# Editing a minibinder against a DUF6894 domain

The surface this binder covers lies on a DUF6894 domain-containing protein from Microvirga brassicacearum. It combines a helical face with neighbouring strands and loops, and it mixes aliphatic, aromatic and charged side chains. The 94-residue minibinder meets it mainly through helix 3, with further contacts from helices 1 and 4.

Target sequence: MRCYFNLVNGTEEIIDYDGIEVSGIEQARTQALKAIAELRQEDSDLAGEWKNWRLDVADSDGQVLFTISLAIDLH

Starting binder sequence: SKERAKELAERAKKALEKYFERYLPEPEDEELYKKIVKAIDELAEKGKEKALQTALELIAAMAVRAKIHEVSGVDPSKLARKNAEDLLKWLKRQ

Co-folded model of the target and the binder:
């Protein structure tokens, strides 16, 4: 299946037009959590700027399959 | 204040530099990089503090999406370039 990794806040959005082919929702979640964790470790100052953002992972029909709040790391 | 806008601009440019070094390192993207830097500096001279705070957040969010492609084994450069082009357009509207 193809999943689209959209980043949104209350006023702005960054749309994933290409998406990523994954074996299922659990792989999409694993890849997203890995990327977030690695960036937080690599650039903690930049990670502080995500506090109002969330990641909406959608299918090809635009249905949101799950959401990850970037605000969970409030530091 | 103009001083805070300049601080935000320097932080945004540092984040942008890392983004281009990692995802758009080729010479063909240097002109786009310079245009975004110029747009950020122009907002700083105008004291556009809120716009620069949002620009910094947009760059941070762009980095998350490019990183997701990278860890998934997908070349992030085409999408990273599109995001940077959209950022430039957004900056020019501020």
């Amino acid at each position: 299946m193809r999943c689209y990794f959209n980043l949104v806040n209350g006023t702005e959005e960054i749309i994933d037009y290409d998406g990523i082919e994954v074996s299922g929702i659990e792989q999409a979640r694993t890849q997203a959590l890995k990327a977030i964790a690695e960036l937080r470790q690599e650039d903690s100052d930049l990670a502080g700027e995500w506090k109002n953002w969330r990641l909406d992972v959608a299918d090809s029909d635009g249905q949101v399959l799950f959401t990850i709040s970037l605000a969970i790391d409030l530091h | 204040s103009k001083e805070r806008a300049k601080e935000l601009a320097e932080r945004a440019k540092k984040a942008l530099e890392k983004y281009f070094e990692r995802y758009l390192p080729e010479p063909e993207d240097e002109e786009l990089y310079k245009k975004i830097v110029k747009a950020i500096d122009e907002l700083a001279e105008k004291g556009k503090e809120k716009a620069l705070q949002t620009a910094l957040e947009l760059i941070a969010a762009m980095a998350v999406r490019a990183k997701i492609h990278e860890v998934s084994g997908v070349d992030p450069s085409k999408l990273a370039r599109k995001n940077a082009e959209d950022l430039l357009k957004w900056l020019k509207r501020q």

All structures and binding outcomes here are computed, not measured. Each design edits the current lead, initially the starting binder, and is compared with it.

## Design 1

Q: What happens on changing binder alanine 61 to proline in helix 3?

A: The design is predicted to bind much more weakly. Pro61 keeps alanine's contacts with target Leu7 and Trp53 and adds Ile14, but binder Gln53 and Glu57 lose their hydrogen bonds to the target. Proline cannot donate a backbone hydrogen bond, so it probably distorts the helix. The starting binder remains the current lead.

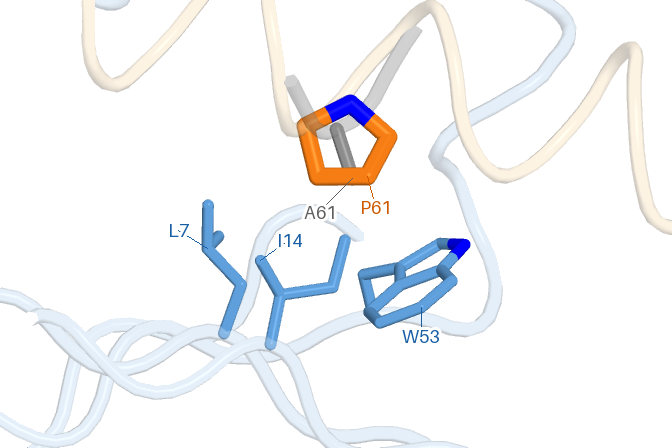
Alanine 61 to proline beside target Leu7, Ile14 and Trp53, with the old side chain gray, the new one orange and target residues blue. Here and below, any dashes link polar atoms that lie close in one sampled model; some don't hold up in repeat predictions, and the text doesn't count them.

## Design 2

Q: How does helix 3 respond to lysine 67 to phenylalanine with isoleucine 68 to tryptophan?

A: Predicted affinity decreases sharply, and the edits are dropped. Phe67 preserves lysine's packing but forfeits its salt bridges to target Glu38 and Glu42. Trp68 reaches target Ile20 and Gln31 while losing Leu55. Lost charge pairing, excess bulk or both could be responsible.

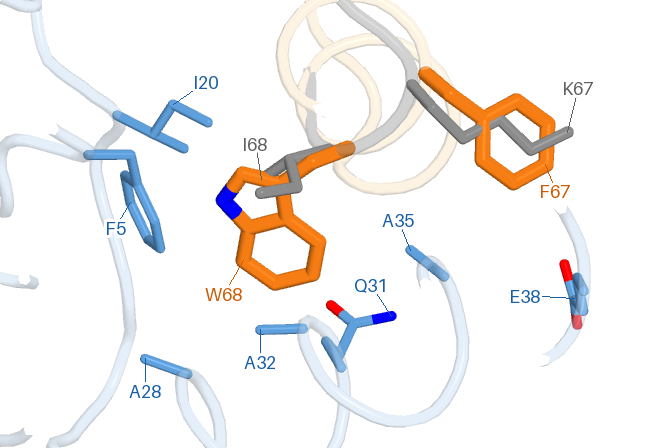
Lysine 67 to phenylalanine and isoleucine 68 to tryptophan, near target Phe5, Ala35 and Glu38.

## Design 3

Q: What follows from glutamate 57 to lysine with leucine 58 to phenylalanine, both in helix 3?

A: This design ranks far worse and is set aside. Both original residues lie against target Trp53, with Glu57 also hydrogen bonding to it. Lys57 instead meets target Glu49, and Phe58 retains only Ile14. Losing hold of the tryptophan may explain the drop, though neither edit is isolated.

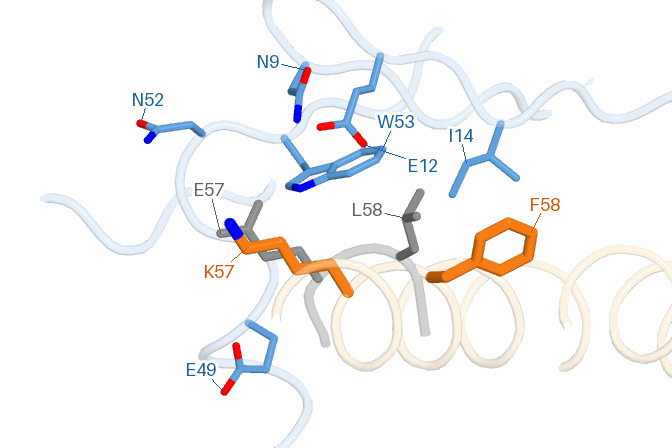
Glutamate 57 to lysine and leucine 58 to phenylalanine, near target Ile14, Glu49 and Trp53.

## Design 4

Q: How does valine 71 to methionine, late in helix 3, fare?

A: It is a much poorer predicted binder, so valine stays. Val71 rests on Gln31, Lys34 and Ala35 of the target helix; methionine trades Gln31 for Glu38. A compact side chain may fit better, but this modest shift hardly explains so large a loss.

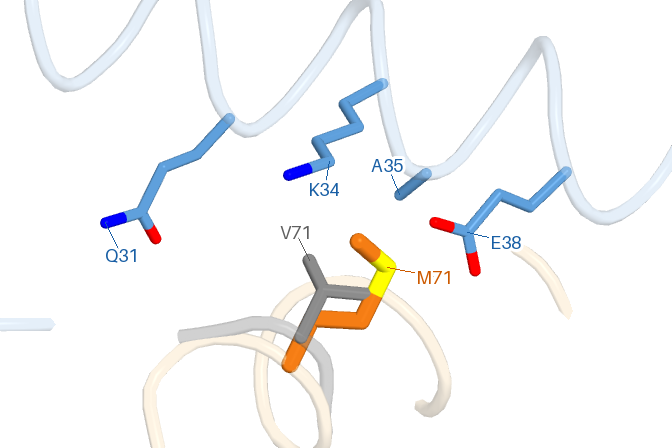
Valine 71 to methionine beside target Gln31, Lys34, Ala35 and Glu38.

## Design 5

Q: What does alanine 15 to glutamate do in helix 1?

A: Predicted binding is essentially unchanged, as is the current lead. Alanine only grazes target Leu46. Glutamate packs against it but brings negative charge near target Asp43, and the effects may cancel.

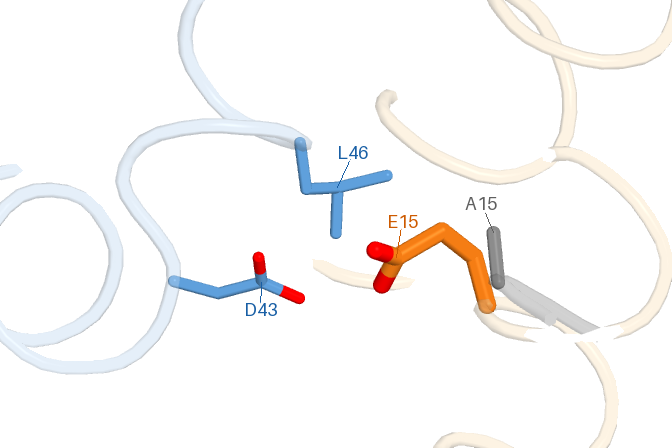
Alanine 15 to glutamate beside target Asp43 and Leu46.

## Design 6

Q: What is the effect of isoleucine 68 to glutamine in helix 3?

A: The design ranks worse and is not kept. Isoleucine sits among target Phe5, Ala32, Ala35 and Leu55, and glutamine loses Leu55. A polar amide is probably ill suited to this hydrophobic pocket.

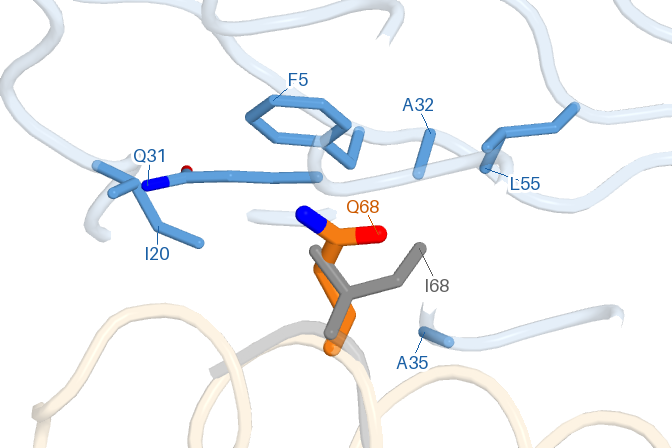
Isoleucine 68 to glutamine among target Phe5, Ala32, Ala35 and Leu55.

## Design 7

Q: How do leucine 58 to methionine and valine 71 to arginine fare together in helix 3?

A: Predicted affinity decreases, and neither edit is retained. Met58 loses leucine's contact with target Glu12. Arg71 gains a hydrogen bond to target Gln31 and a salt bridge to Glu38, but approaches the like-charged Lys34. New polar contacts do not guarantee a net gain.

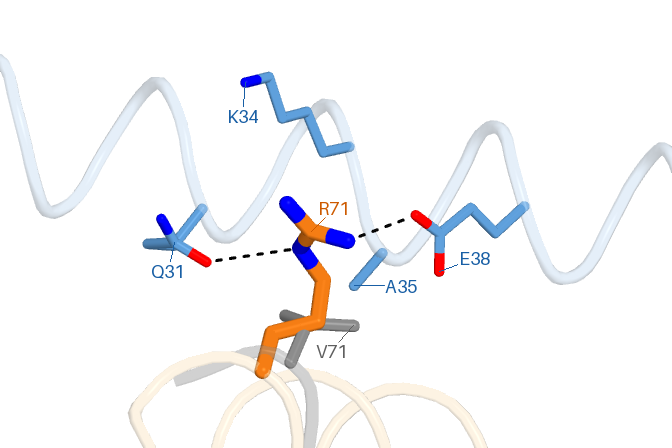
Valine 71 to arginine beside target Gln31, Lys34, Ala35 and Glu38.

## Design 8

Q: What comes of valine 74 to isoleucine, in the loop after helix 3?

A: The design is predicted to bind more tightly and becomes the current lead. Valine only brushes target Ile20, whereas isoleucine packs against it. The extra carbon plausibly fills a small hydrophobic gap, although binder Ile68 loses touch with target Ala32.

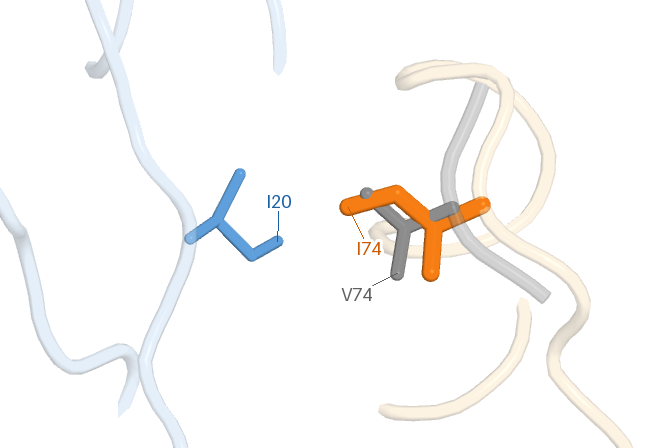
Valine 74 to isoleucine beside target Ile20.

## Design 9

Q: What results from alanine 61 to leucine in helix 3 with lysine 82 to glutamate in helix 4?

A: Predicted binding is reduced, so both edits are dropped. Leu61 meets target Leu7 and Trp53 as alanine does, but binder Glu57 loses its hold on that tryptophan. Lys82 has no stable contact in the current lead, while Glu82 sits near target Asp18. Crowding or repulsion could be responsible.

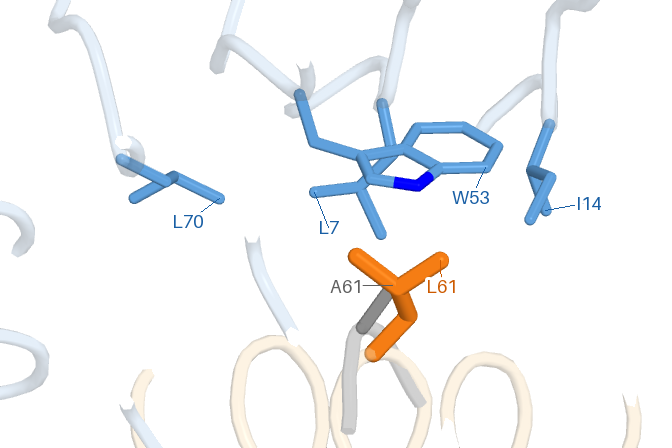
Alanine 61 to leucine among target Leu7, Ile14, Trp53 and Leu70.

## Design 10

Q: What does leucine 58 to methionine do alone in helix 3?

A: It gives a poorer predicted binder, and leucine stays. Leu58 spans target Ile14 and Trp53; methionine keeps only Trp53. Contacts shift elsewhere too, with binder Val64 leaving target Leu7. Leucine's branched shape may seat the helix better.

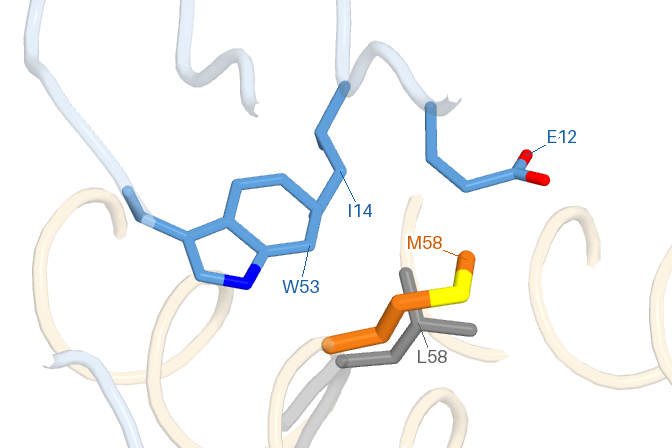
Leucine 58 to methionine near target Glu12, Ile14 and Trp53.

## Design 11

Q: How does lysine 18 to histidine in helix 1 combine with alanine 61 to aspartate in helix 3?

A: The pair ranks worse and is discarded. His18 replaces a salt bridge to target Asp43 with a hydrogen bond. Asp61 keeps target Leu7 but exchanges Trp53 for Ile14. Placing charge among hydrophobic residues is a plausible cost, though these edits are not separated.

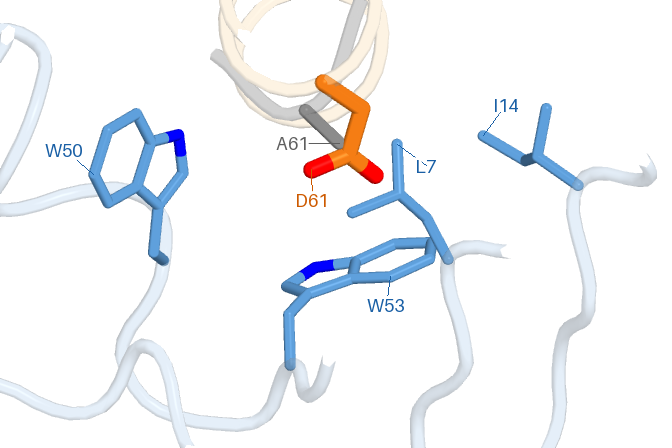
Alanine 61 to aspartate among target Leu7, Ile14, Trp50 and Trp53.

## Design 12

Q: What happens with arginine 65 to alanine in helix 3?

A: Predicted affinity increases, making this the current lead. Arginine packs against target Phe5 and Leu7, hydrogen bonds to the Phe5 backbone and forms a salt bridge with Asp16. Alanine merely grazes Leu7, but binder Ile68 regains target Ala32 and binder Trp90 packs against target Glu12. Removing a bulky, charged group may let the surfaces settle together.

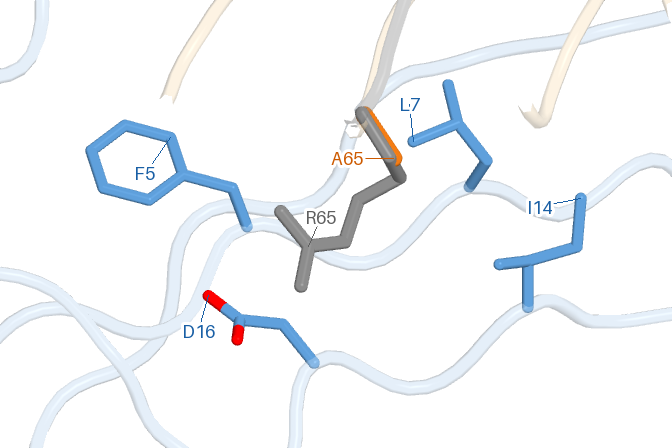
Arginine 65 to alanine near target Phe5, Leu7, Ile14 and Asp16.

## Design 13

Q: What follows from lysine 18 to alanine in helix 1 with alanine 61 to leucine in helix 3?

A: Predicted binding is improved, and both edits enter the current lead. Ala18 gives up the salt bridge to target Asp43. Leu61 adds target Trp50 to Leu7 and Trp53, and binder His69 gains a hydrogen bond to target Asp16. Fuller hydrophobic packing may help, but neither edit can be credited alone. Design 9 also has Leu61, so the accompanying edit or the removal of Arg65 may matter.

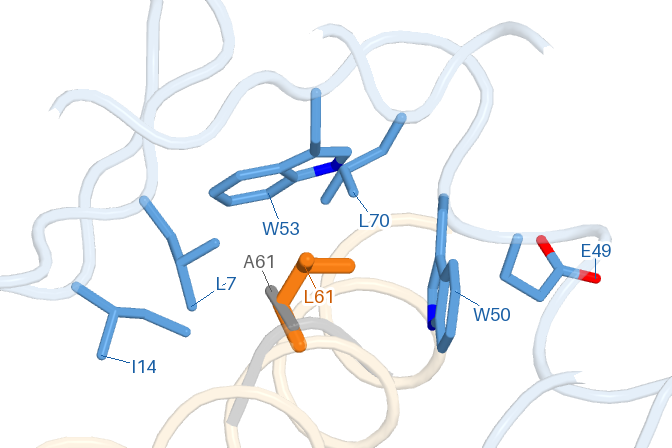
Alanine 61 to leucine among target Leu7, Trp50 and Trp53.

## Design 14

Q: How does arginine 22 to tyrosine in helix 1 fare?

A: The design ranks about the same and is not adopted. Arginine forms a salt bridge with target Glu42, while tyrosine finds no lasting contact. That bridge appears to contribute little, perhaps because water competes for it.

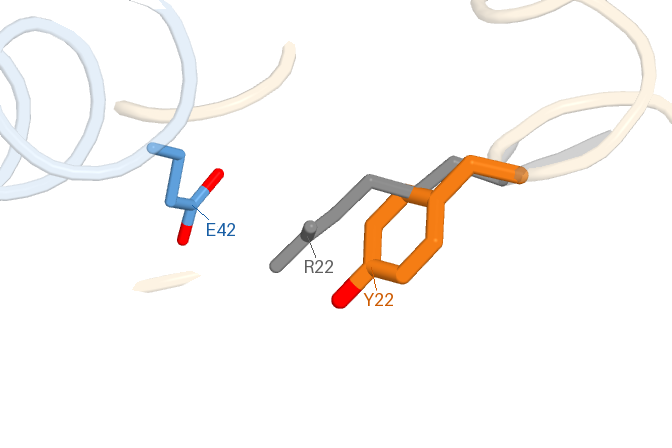
Arginine 22 to tyrosine near target Glu42.

## Design 15

Q: What do leucine 61 to tryptophan and lysine 67 to glutamate do in helix 3?

A: The design is predicted to bind far more weakly, and the current lead stands. Trp61 gains target Ile14 and Leu70 but loses Trp50. Glu67 replaces the salt bridges to target Glu38 and Glu42 with a like charge beside Glu38. Binder Ile68 also leaves target Leu55. Repulsion and crowding could both contribute.

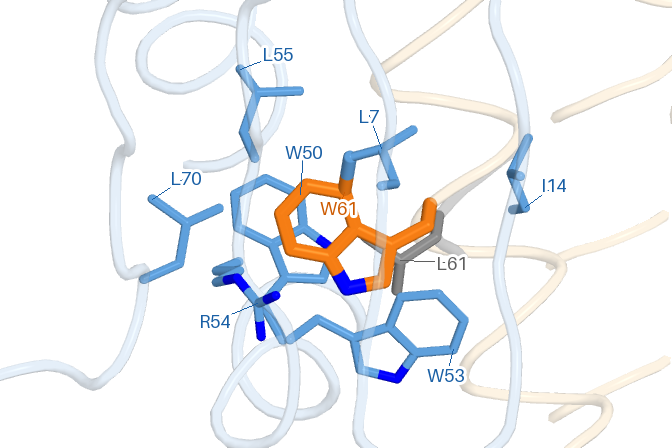
Leucine 61 to tryptophan among target Leu7, Ile14, Trp50, Trp53 and Leu70.

## Design 16

Q: How does helix 1 respond to arginine 11 to lysine with arginine 22 to glutamine?

A: Predicted affinity holds about level, and the edits are not kept. The arginines' salt bridges to target Glu49 and Glu42 disappear with no steady replacement. This again suggests that these helix 1 charge pairs are dispensable.

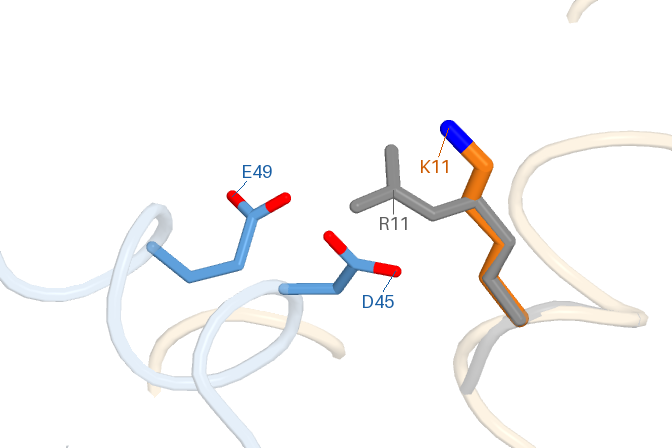
Arginine 11 to lysine near target Asp45 and Glu49.

## Design 17

Q: What comes of glutamate 57 to glutamine in helix 3 with isoleucine 74 to valine in the loop?

A: Predicted binding is about unchanged, so the current lead stays. Gln57 keeps the hydrogen bond to target Trp53 and removes a like charge near Glu49, but no longer packs on the tryptophan. Either residue at binder position 74 now only brushes target Ile20. The edits may each be neutral or may offset one another.

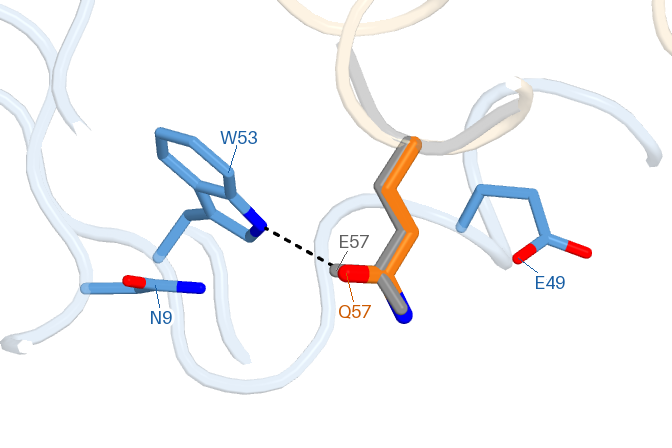
Glutamate 57 to glutamine near target Asn9, Glu49 and Trp53.

## Design 18

Q: What is the effect of alanine 63 to tyrosine in helix 3?

A: The design ranks level with the current lead and does not replace it. Alanine hardly reaches target Leu39, while tyrosine lies against both Leu39 and Leu46. The added contact brings no evident predicted benefit.

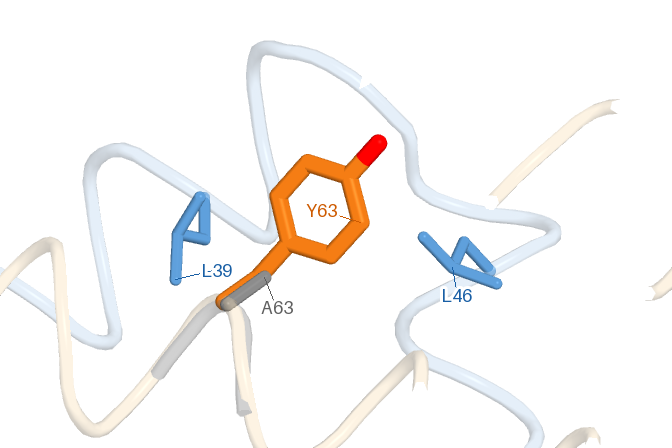
Alanine 63 to tyrosine beside target Leu39 and Leu46.

## Design 19

Q: What does alanine 63 to glutamate do at the same site?

A: Predicted affinity stays about the same, and alanine is retained. Glutamate packs against target Leu39, which alanine only skims. Tolerance of both a ring and a charge suggests a partly exposed position.

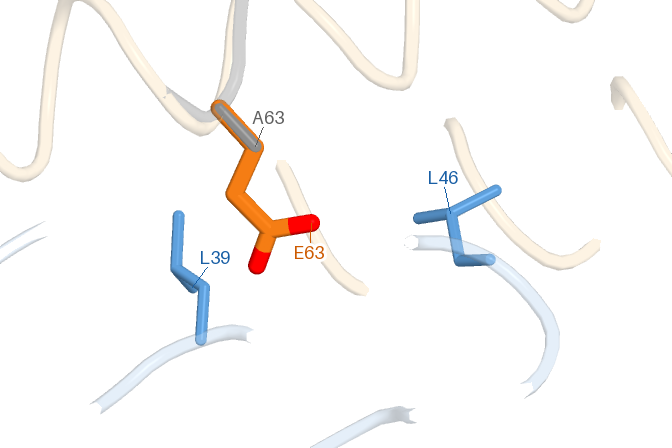
Alanine 63 to glutamate near target Leu39 and Leu46.

## What this target wants

Design 13 is the best overall and ranks far better than the start, with a confidently predicted interface. It carries lysine 18 to alanine, alanine 61 to leucine, arginine 65 to alanine and valine 74 to isoleucine.

Final binder sequence: SKERAKELAERAKKALEAYFERYLPEPEDEELYKKIVKAIDELAEKGKEKALQTALELIALMAVAAKIHEVSGIDPSKLARKNAEDLLKWLKRQ

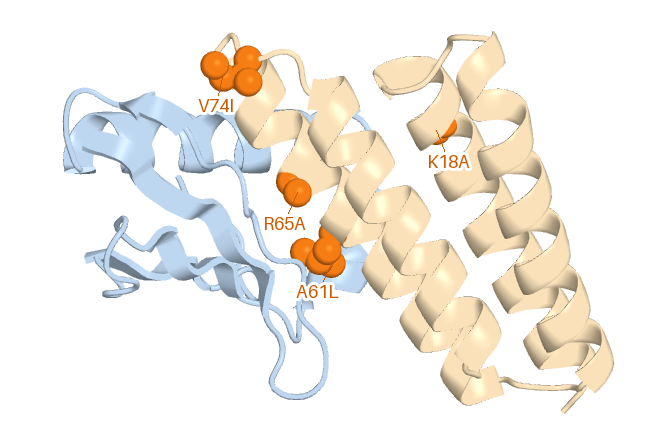
The final complex, with the target pale blue, the binder pale orange and side chains that differ from the start as orange spheres.

The predictions favor a helix 3 with closely fitted aliphatic side chains. Binder Leu58, Leu61 and Val64 cover the target patch of Leu7, Ile14, Trp50 and Trp53, although Leu61 is favored only alongside Ala18 and Ala65. Binder Ile68 fills the pocket by target Phe5 and Leu55, and compact Val71 rests on the target helix. Alanine is preferred to arginine at binder position 65, and isoleucine at 74 helps in at least one background.

Among polar contacts, the predictions support keeping binder Lys67 beside target Glu38 and Glu42, and a hydrogen bond from binder position 57 to target Trp53, though neither is tested alone. Binder positions 15, 22 and 63 appear tolerant, as does 11 to lysine.

The predictions disfavor proline at binder position 61, methionine at 58 or 71, and glutamine at 68. Paired edits also caution against large aromatics at 58, 61, 67 or 68, and against negative charge at 61, 67 or 82.